# Designing a minibinder against a HepT-like protein

The target, a HepT-like domain-containing protein from Spirochaetota (possibly a single domain of it): MSAREEAALLVTEIRRSLAVLDRIELFYDEHAAPGESDEQRTTTRAIVIAETLVNYYTCLETVFFRISQYFENHLASDRSHTDLLDRMVLSIPNTRPRVIGDATHHALRELLRFRHFKRYYFEFDYDWDRLDFLRKKLSDARGSVRAELDAFIVALEAIAADS

The starting binder, 81 residues long: DDEFDKLIDEFRRLVKKLANGNLDPDEFRKVMKELSEVMDKLYDLTDDISSNSDKFKELFDAYQAFQDVFLEAFEAFRKRR

Structure prediction before any mutation:
Amino acid sequence: MSAREEAALLVTEIRRSLAVLDRIELFYDEHAAPGESDEQRTTTRAIVIAETLVNYYTCLETVFFRISQYFENHLASDRSHTDLLDRMVLSIPNTRPRVIGDATHHALRELLRFRHFKRYYFEFDYDWDRLDFLRKKLSDARGSVRAELDAFIVALEAIAADS
Amino acid sequence: DDEFDKLIDEFRRLVKKLANGNLDPDEFRKVMKELSEVMDKLYDLTDDISSNSDKFKELFDAYQAFQDVFLEAFEAFRKRR
Repeated sequence: MSAREEAALLVTEIRRSLAVLDRIELFYDEHAAPGESDEQRTTTRAIVIAETLVNYYTCLETVFFRISQYFENHLASDRSHTDLLDRMVLSIPNTRPRVIGDATHHALRELLRFRHFKRYYFEFDYDWDRLDFLRKKLSDARGSVRAELDAFIVALEAIAADS
Repeated sequence: DDEFDKLIDEFRRLVKKLANGNLDPDEFRKVMKELSEVMDKLYDLTDDISSNSDKFKELFDAYQAFQDVFLEAFEAFRKRR
């Protein structure tokens, strides 16, 4: 398979994941975004918010995974298994530009941390202050991540065209 | 690997339970708890697996199917409330 064909496949997979992200964002706006009264702060609503936050991050993680697989497949094995999100802020010389900016990375890191700690919330006893904090982080990431990924796709297509 | 296959089958079974759409709030919470536990175990099994694993791809495919079902199941649940 040619470099151009491989890049086109990667772009297709990224765009498919971004279409899924669009659906998660619509669901979030309808069912999980801030604005509820204190009476509406039920356990069921907290579950929906928490799962939507995790779904948002996990969808982006699949994008980052496919980018890493395309560009970084030849890295040493001990480095290929660590800190996928952290690698997306790095420009890798002669390989690929950075995928996301520092502000996006900061916001997404908090969502990833929540996914790791979510397993410790026995009986879905989520802290509403924590959920509000994470809702803000999702809002921060939404403000920038789409433009950053669009720019990355343009760069990817340019790299493949020069092959 | 038998453990991964069993967990993926259980995950898909729970997703189908959501898709049937007639869960009361307690049943919804129970299914979401079971899904969360299965997903945690799947992540623990795949945390160190390289990018070339067919199992990692299978997990992502199952998760995308869950996202679709979750959206539809919640809409049905919301209309009853």

Binder helices 2 and 3 lay across a mostly helical site. The target offered nonpolar side chains, including Ile24, Phe27, Ile47 and Phe65, among charged ones such as Arg23, Glu51, Arg115 and Arg119.

All structures and binding effects here were computed, not measured, and may be mistaken. Each trial edited the parent sequence, meaning the best design up to that point.

## The central contacts

Trial 1, Y43T/F60Y, replaced binder Tyr43, which rested on target Arg115, and Phe60, which lay against target Thr62 and Phe65. The pair was predicted to be deleterious. No reliable binding pose emerged, leaving the cause uncertain.

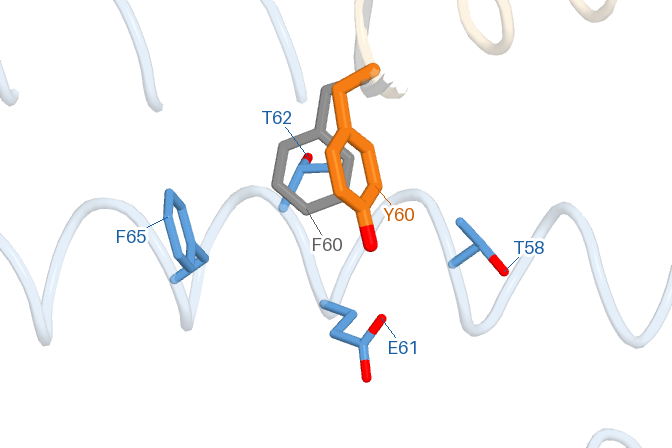
F60Y overlaid on the earlier pose near target Thr62 and Phe65, with the old side chain gray, the new one orange and target residues blue. The close-ups each come from a single predicted structure, whose polar contacts are dashed; the discussion ignores those that don't recur across predictions.

In trial 2, D44Q/D48L/S50H/Q64F, binder Asp44 had formed a salt bridge with target Arg119 and Gln64 had grazed target Val20; the other two had no stable partners. The changes were predicted to be neutral and were not kept. Phe64 packed against target Val20 and Thr62, perhaps offsetting the lost bridge.

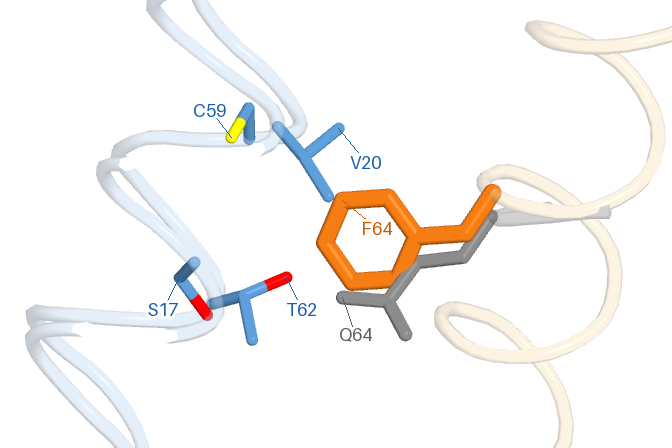
Q64F beside target Val20 and Thr62.

Trial 3, D48L/Q67T, changed the binder's unengaged Asp48 and its Gln67, which touched target Ile24. The variant scored level with the parent sequence, which stayed. Thr67 still touched Ile24 and Leu48 found no partner, so little had changed locally.

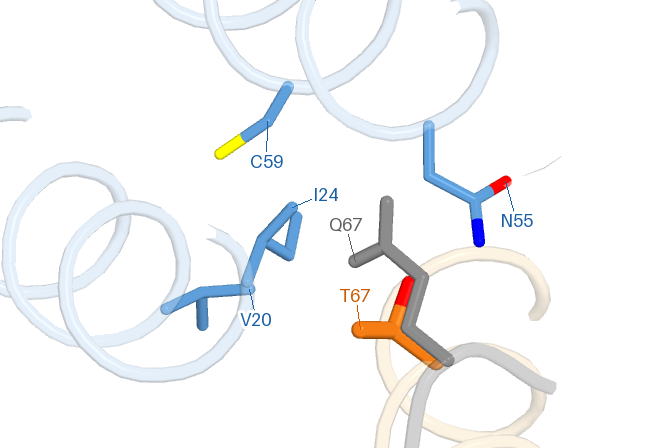
Q67T near target Ile24 and Asn55.

Trial 4 was D40T/F70Q. Binder Asp40 had leaned on target Arg119, and Phe70 on target Phe27, Val48 and Glu51. This was a poorer predicted binder, with no dependable pose. Losing either the charge or the ring could have been responsible.

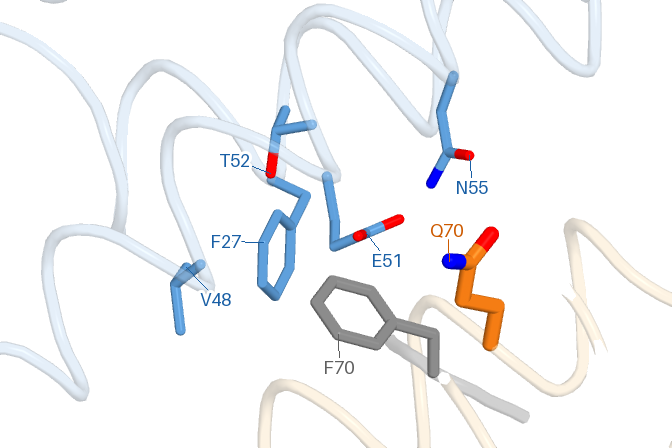
F70Q among target Phe27, Val48 and Glu51.

Trial 5, F56Y/F60I, altered two binder rings that lay on target Phe65, with Phe60 also touching Thr62. The modelled interaction became much stronger, and the variant became the parent sequence. Tyr56 added a hydrogen bond to target Glu61, Ile60 kept the Thr62 contact, and binder Ile49, Ser53 and Lys57 closed around Phe65. The hydroxyl and the smaller neighbor may together have improved the fit.

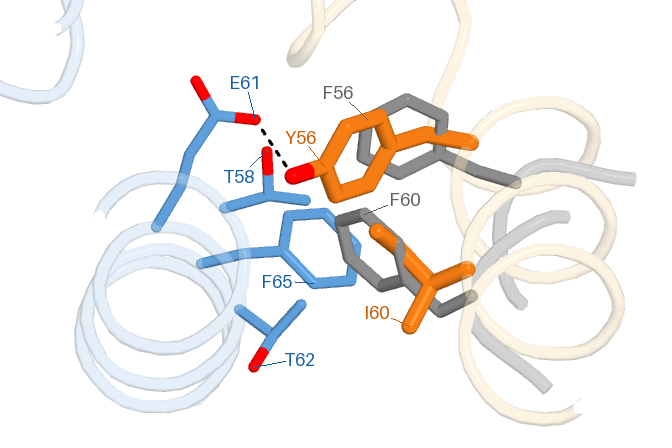
F56Y/F60I around target Glu61, Thr62 and Phe65.

## The target's loop and the surrounding contacts

In trial 6, K33H/E72D, binder Lys33 had paired with target Glu123 and touched Phe124, while Glu72 had no steady partner. The replacements were predicted to be beneficial and were carried forward. His33 packed on target Phe122 and Asp72 formed a salt bridge with target Arg23. These gains apparently outweighed the lost bridges from binder Lys33 and Asp44.

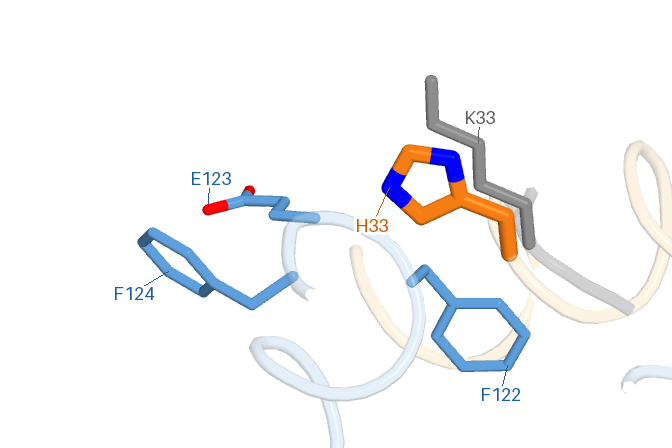
K33H beside target Phe122, Glu123 and Phe124.

Trial 7, Y43R/Q67N, replaced binder Tyr43, then hydrogen-bonded to target Arg115, and Gln67, bonded to the backbone of target Asn55. It scored below the parent sequence. Asn67 still bonded to Asn55, but Arg43 put a positive charge beside Arg115, making repulsion a plausible cause.

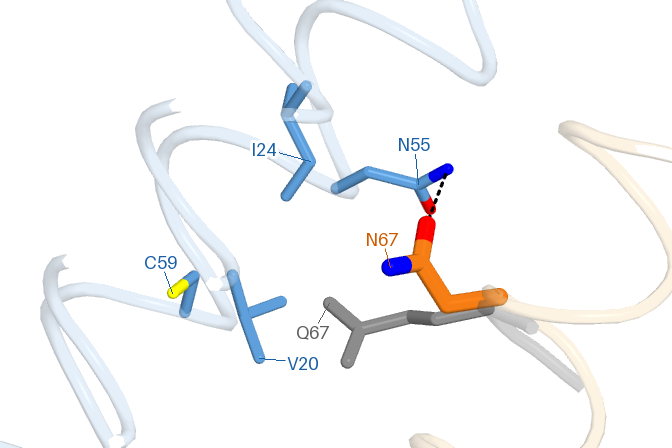
Q67N near target Ile24 and Asn55.

Trial 8 made R29W/L71S. Binder Arg29 had touched target Thr43 and Ile47; Leu71 had packed against target Arg23, Ile24 and Phe27. The modelled interaction weakened sharply. Trp29 retained the Ile47 contact, whereas Ser71 only brushed Phe27. A small polar side chain probably left that greasy patch uncovered.

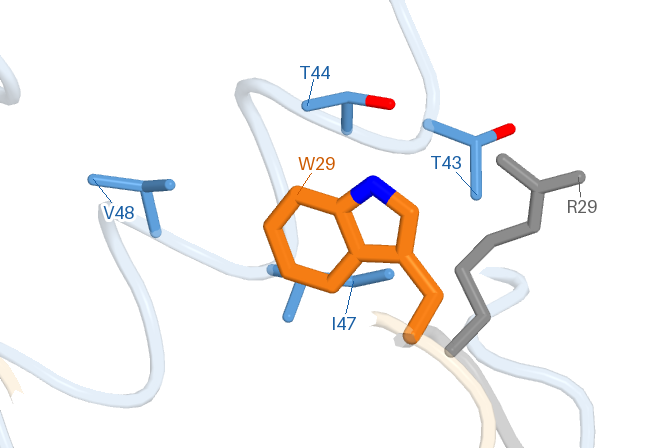
R29W beside target Thr44 and Ile47.

In trial 9, D40N/Y43E, the binder gave up Asp40, by then salt-bridged to target Arg119, and Tyr43, the partner of target Arg115. The result was a far poorer predicted binder. Asn40 could not make the bridge, although Glu43 formed one with Arg115. The new charge pair seemingly could not repay the loss of both the old pair and the ring.

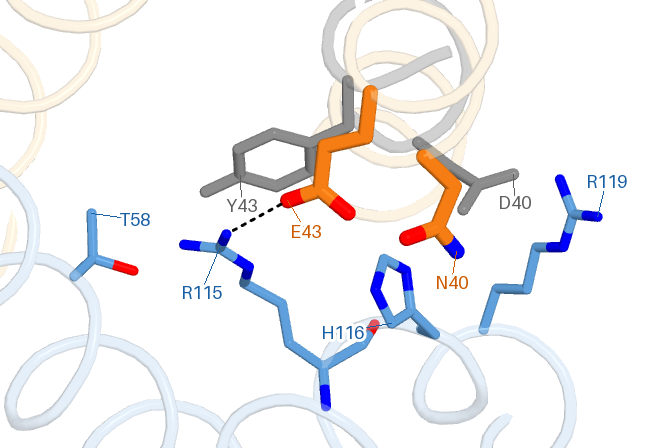
D40N/Y43E facing target Arg115 and Arg119.

## The two ends of the interface

Trial 10 combined T46I/S50A/K55L/F74L. Binder Thr46 and Lys55 had no lasting contacts, Ser50 grazed target Arg87, and Phe74 lay on target Phe27 and Val48. The variant scored above the parent sequence and replaced it. In a shifted pose, Ile46 and Ala50 packed on target Phe65, the Ala50 backbone bonded to target Gln69, and Leu74 kept the Phe27 contact. Extra nonpolar cover for Phe65 may have helped.

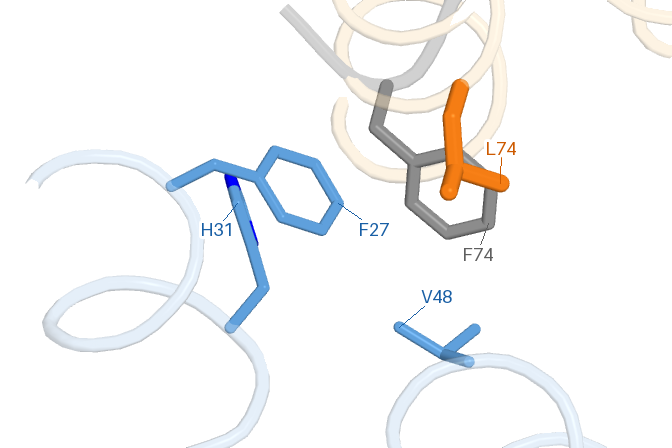
F74L near target Phe27, His31 and Val48.

Trial 11, Y43H/D44Q, replaced binder Tyr43, now touching target Glu61 and Arg115, and Asp44, again bridged to target Arg119. The pair was predicted to be strongly deleterious. His43 scarcely reached Arg115, and Gln44 had no stable partner. Because D44Q had been tolerated in trial 2, the tyrosine was the likelier loss, though the pose had since moved.

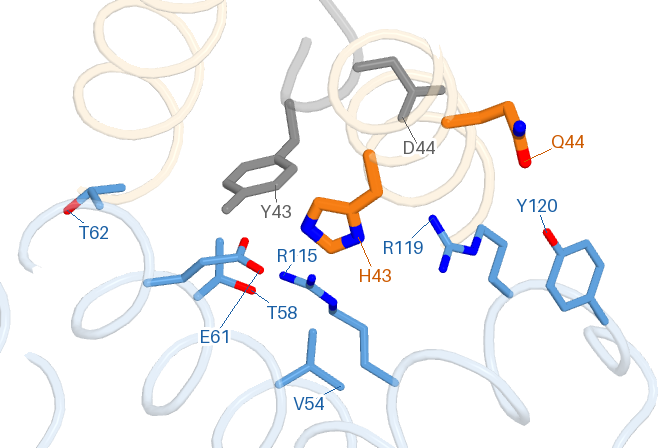
Y43H/D44Q near target Glu61, Arg115 and Arg119.

In trial 12, R29K/M32Q, both original binder residues had touched target Ile47, and Met32 also lay on Glu51. The modelled interaction got much weaker. The pose shifted; Lys29 stayed on Ile47, while Gln32 left it and hydrogen-bonded to Glu51. An amide was probably a poor substitute for methionine's nonpolar packing.

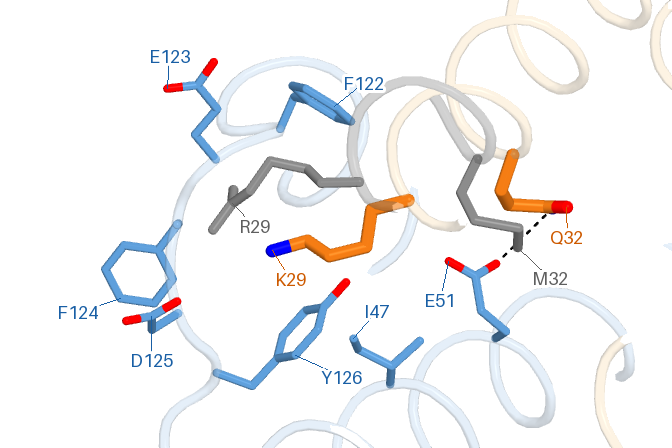
R29K/M32Q near target Ile47 and Glu51, with the old binder overlaid on the new pose.

## The arginine patch and the face of helix 3

Trial 13 was D40E/F70A. Binder Asp40 had rested on target Arg119, and Phe70 on target Glu51 and Asn55. This better predicted binder became the parent sequence. The pose moved again: Glu40 formed a salt bridge with target Arg115 and a hydrogen bond with His116, and binder Tyr43 settled on target Leu112 and His116. Ala70 hardly touched Asn55. The longer acid probably helped, and the dispensable ring cast suspicion on D40T in trial 4.

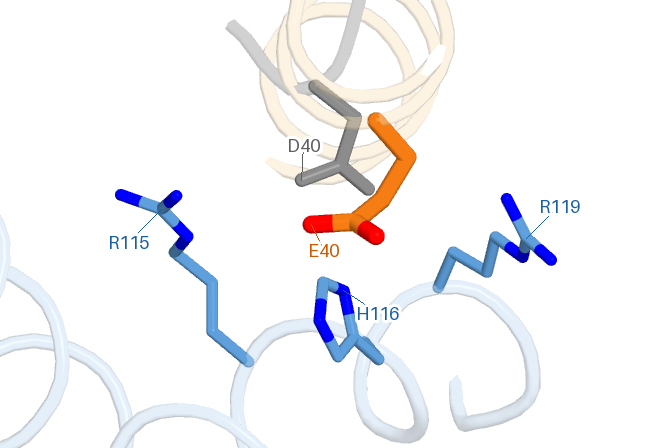
D40E by target Arg115, His116 and Arg119, with the old binder overlaid on the new pose.

Trial 14, M32S/L71K, took binder Met32 off target Glu51 and Leu71 off target Arg23, Ile24 and Phe27. It scored far below the parent sequence. In an altered pose, Ser32 made only glancing contacts and Lys71 lay on target His31. As in trials 8 and 12, nonpolar packing seemed hard to replace.

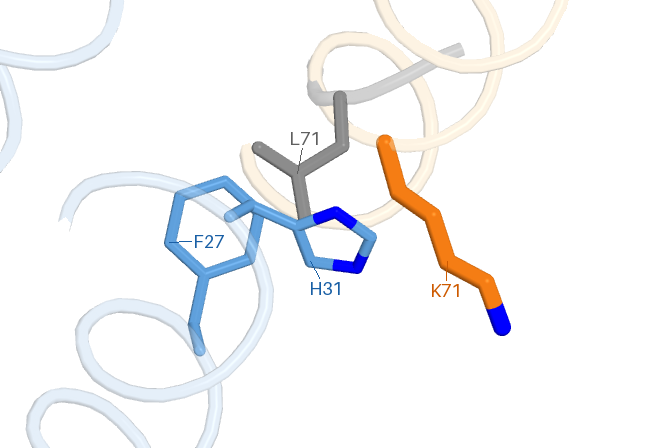
L71K near target Phe27 and His31, with the old binder overlaid on the new pose.

Trial 15 introduced R29Q/Y63F/Q67R/L71E. Binder Arg29 had touched target Ile47; Tyr63, target Thr58, Thr62 and Phe65; Gln67, target Thr58 and Cys59; and Leu71, the target's Ile24 patch. The set was predicted to be highly deleterious and yielded no trustworthy pose. Charge at position 71 was one suspect among several.

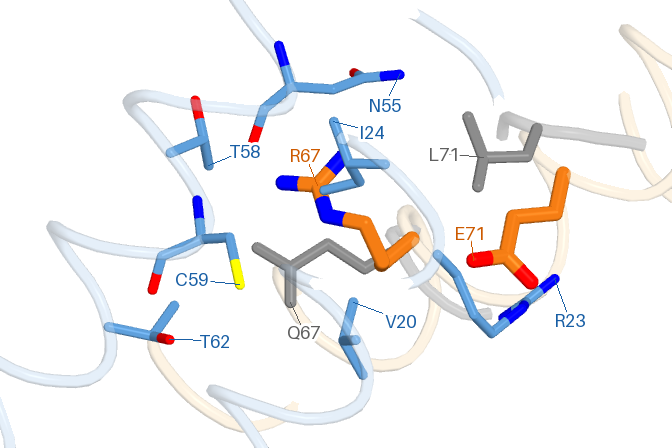
Q67R/L71E overlaid on the earlier pose near target Arg23, Ile24 and Cys59.

In trial 16, E40S/F77T, binder Glu40 had engaged target Arg115, His116 and Arg119, while Phe77 had covered target Thr44, Ile47 and Val48. The modelled interaction was far weaker, and the pose uncertain. Short neutral side chains presumably supplied neither the charge nor the bulk.

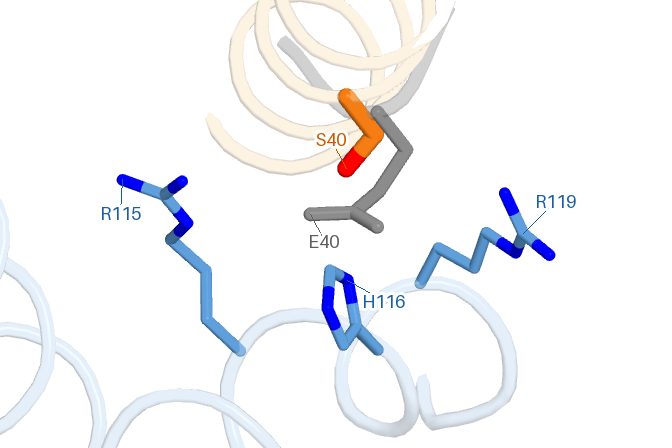
E40S overlaid on the earlier pose beside target Arg115, His116 and Arg119.

Trial 17, R29L/Q67N, changed binder Arg29, on target Ile47, and Gln67, which touched target Cys59 and bonded to the Thr58 backbone. The pair was predicted to be beneficial and was adopted. Leu29 packed between target Ile47 and Phe124, a nonpolar setting that likely suited it. Asn67 hydrogen-bonded to target Thr62. Q67N had fared differently in trial 7, with another partner and pose, so its own effect remained unresolved.

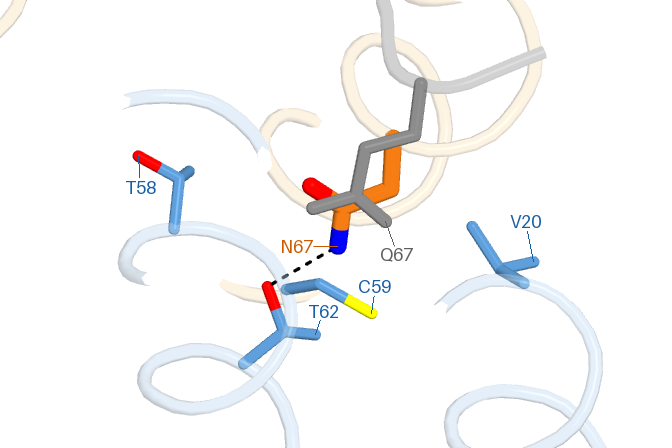
Q67N near target Thr58, Cys59 and Thr62.

Trial 18, M32V/Y43R, replaced binder Met32, against target Glu51, and Tyr43, against target Leu112 and His116. The variant was a much poorer predicted binder and could not be placed with confidence. Valine may have been too short, and arginine again too positive for its surroundings.

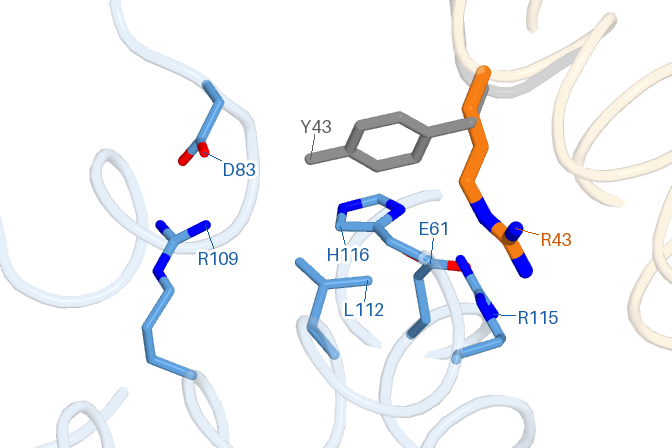
Y43R overlaid on the earlier pose near target Leu112, Arg115 and His116.

## The interface as a whole

The best design came from trial 17 and carried the replacements of trials 5, 6, 10, 13 and 17. It scored far above the starting binder, with a confidently modelled interface.

Its sequence: DDEFDKLIDEFRRLVKKLANGNLDPDEFLKVMHELSEVMEKLYDLIDDIASNSDLYKELIDAYQAFNDVALDALEAFRKRR

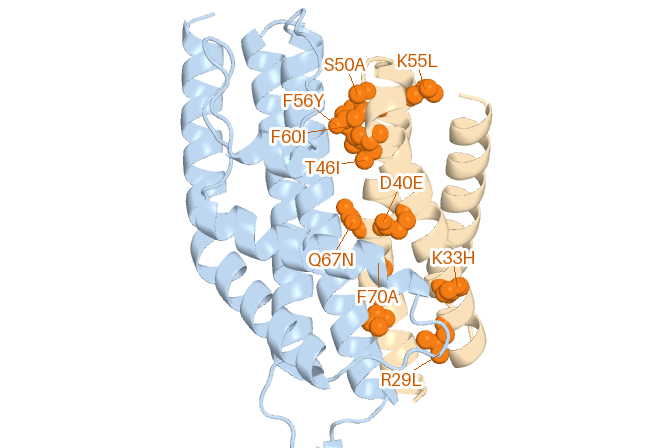
The final complex, with the target pale blue, the binder pale orange and the side chains changed from the start as orange spheres.

No replacement was tested alone, so individual preferences were inferred. The predictions favored nonpolar cover for target Phe65 from binder Ile46, Tyr56, Ile60 and Tyr63, and for target Ile47 from Leu29 and Phe77. They also favored acids facing the target's arginines: Glu40 at Arg115 and Arg119, and Asp72 at Arg23.

Every variant that lost binder Met32, Tyr43 or Leu71 scored below its parent, suggesting a long nonpolar side chain at 32, tyrosine at 43 and an aliphatic one at 71. Binder positions 70 and 74 could do without aromatic rings. The predictions argued against removing the negative charge at 40, adding a positive one at 43, or putting polar residues at 32 and 71.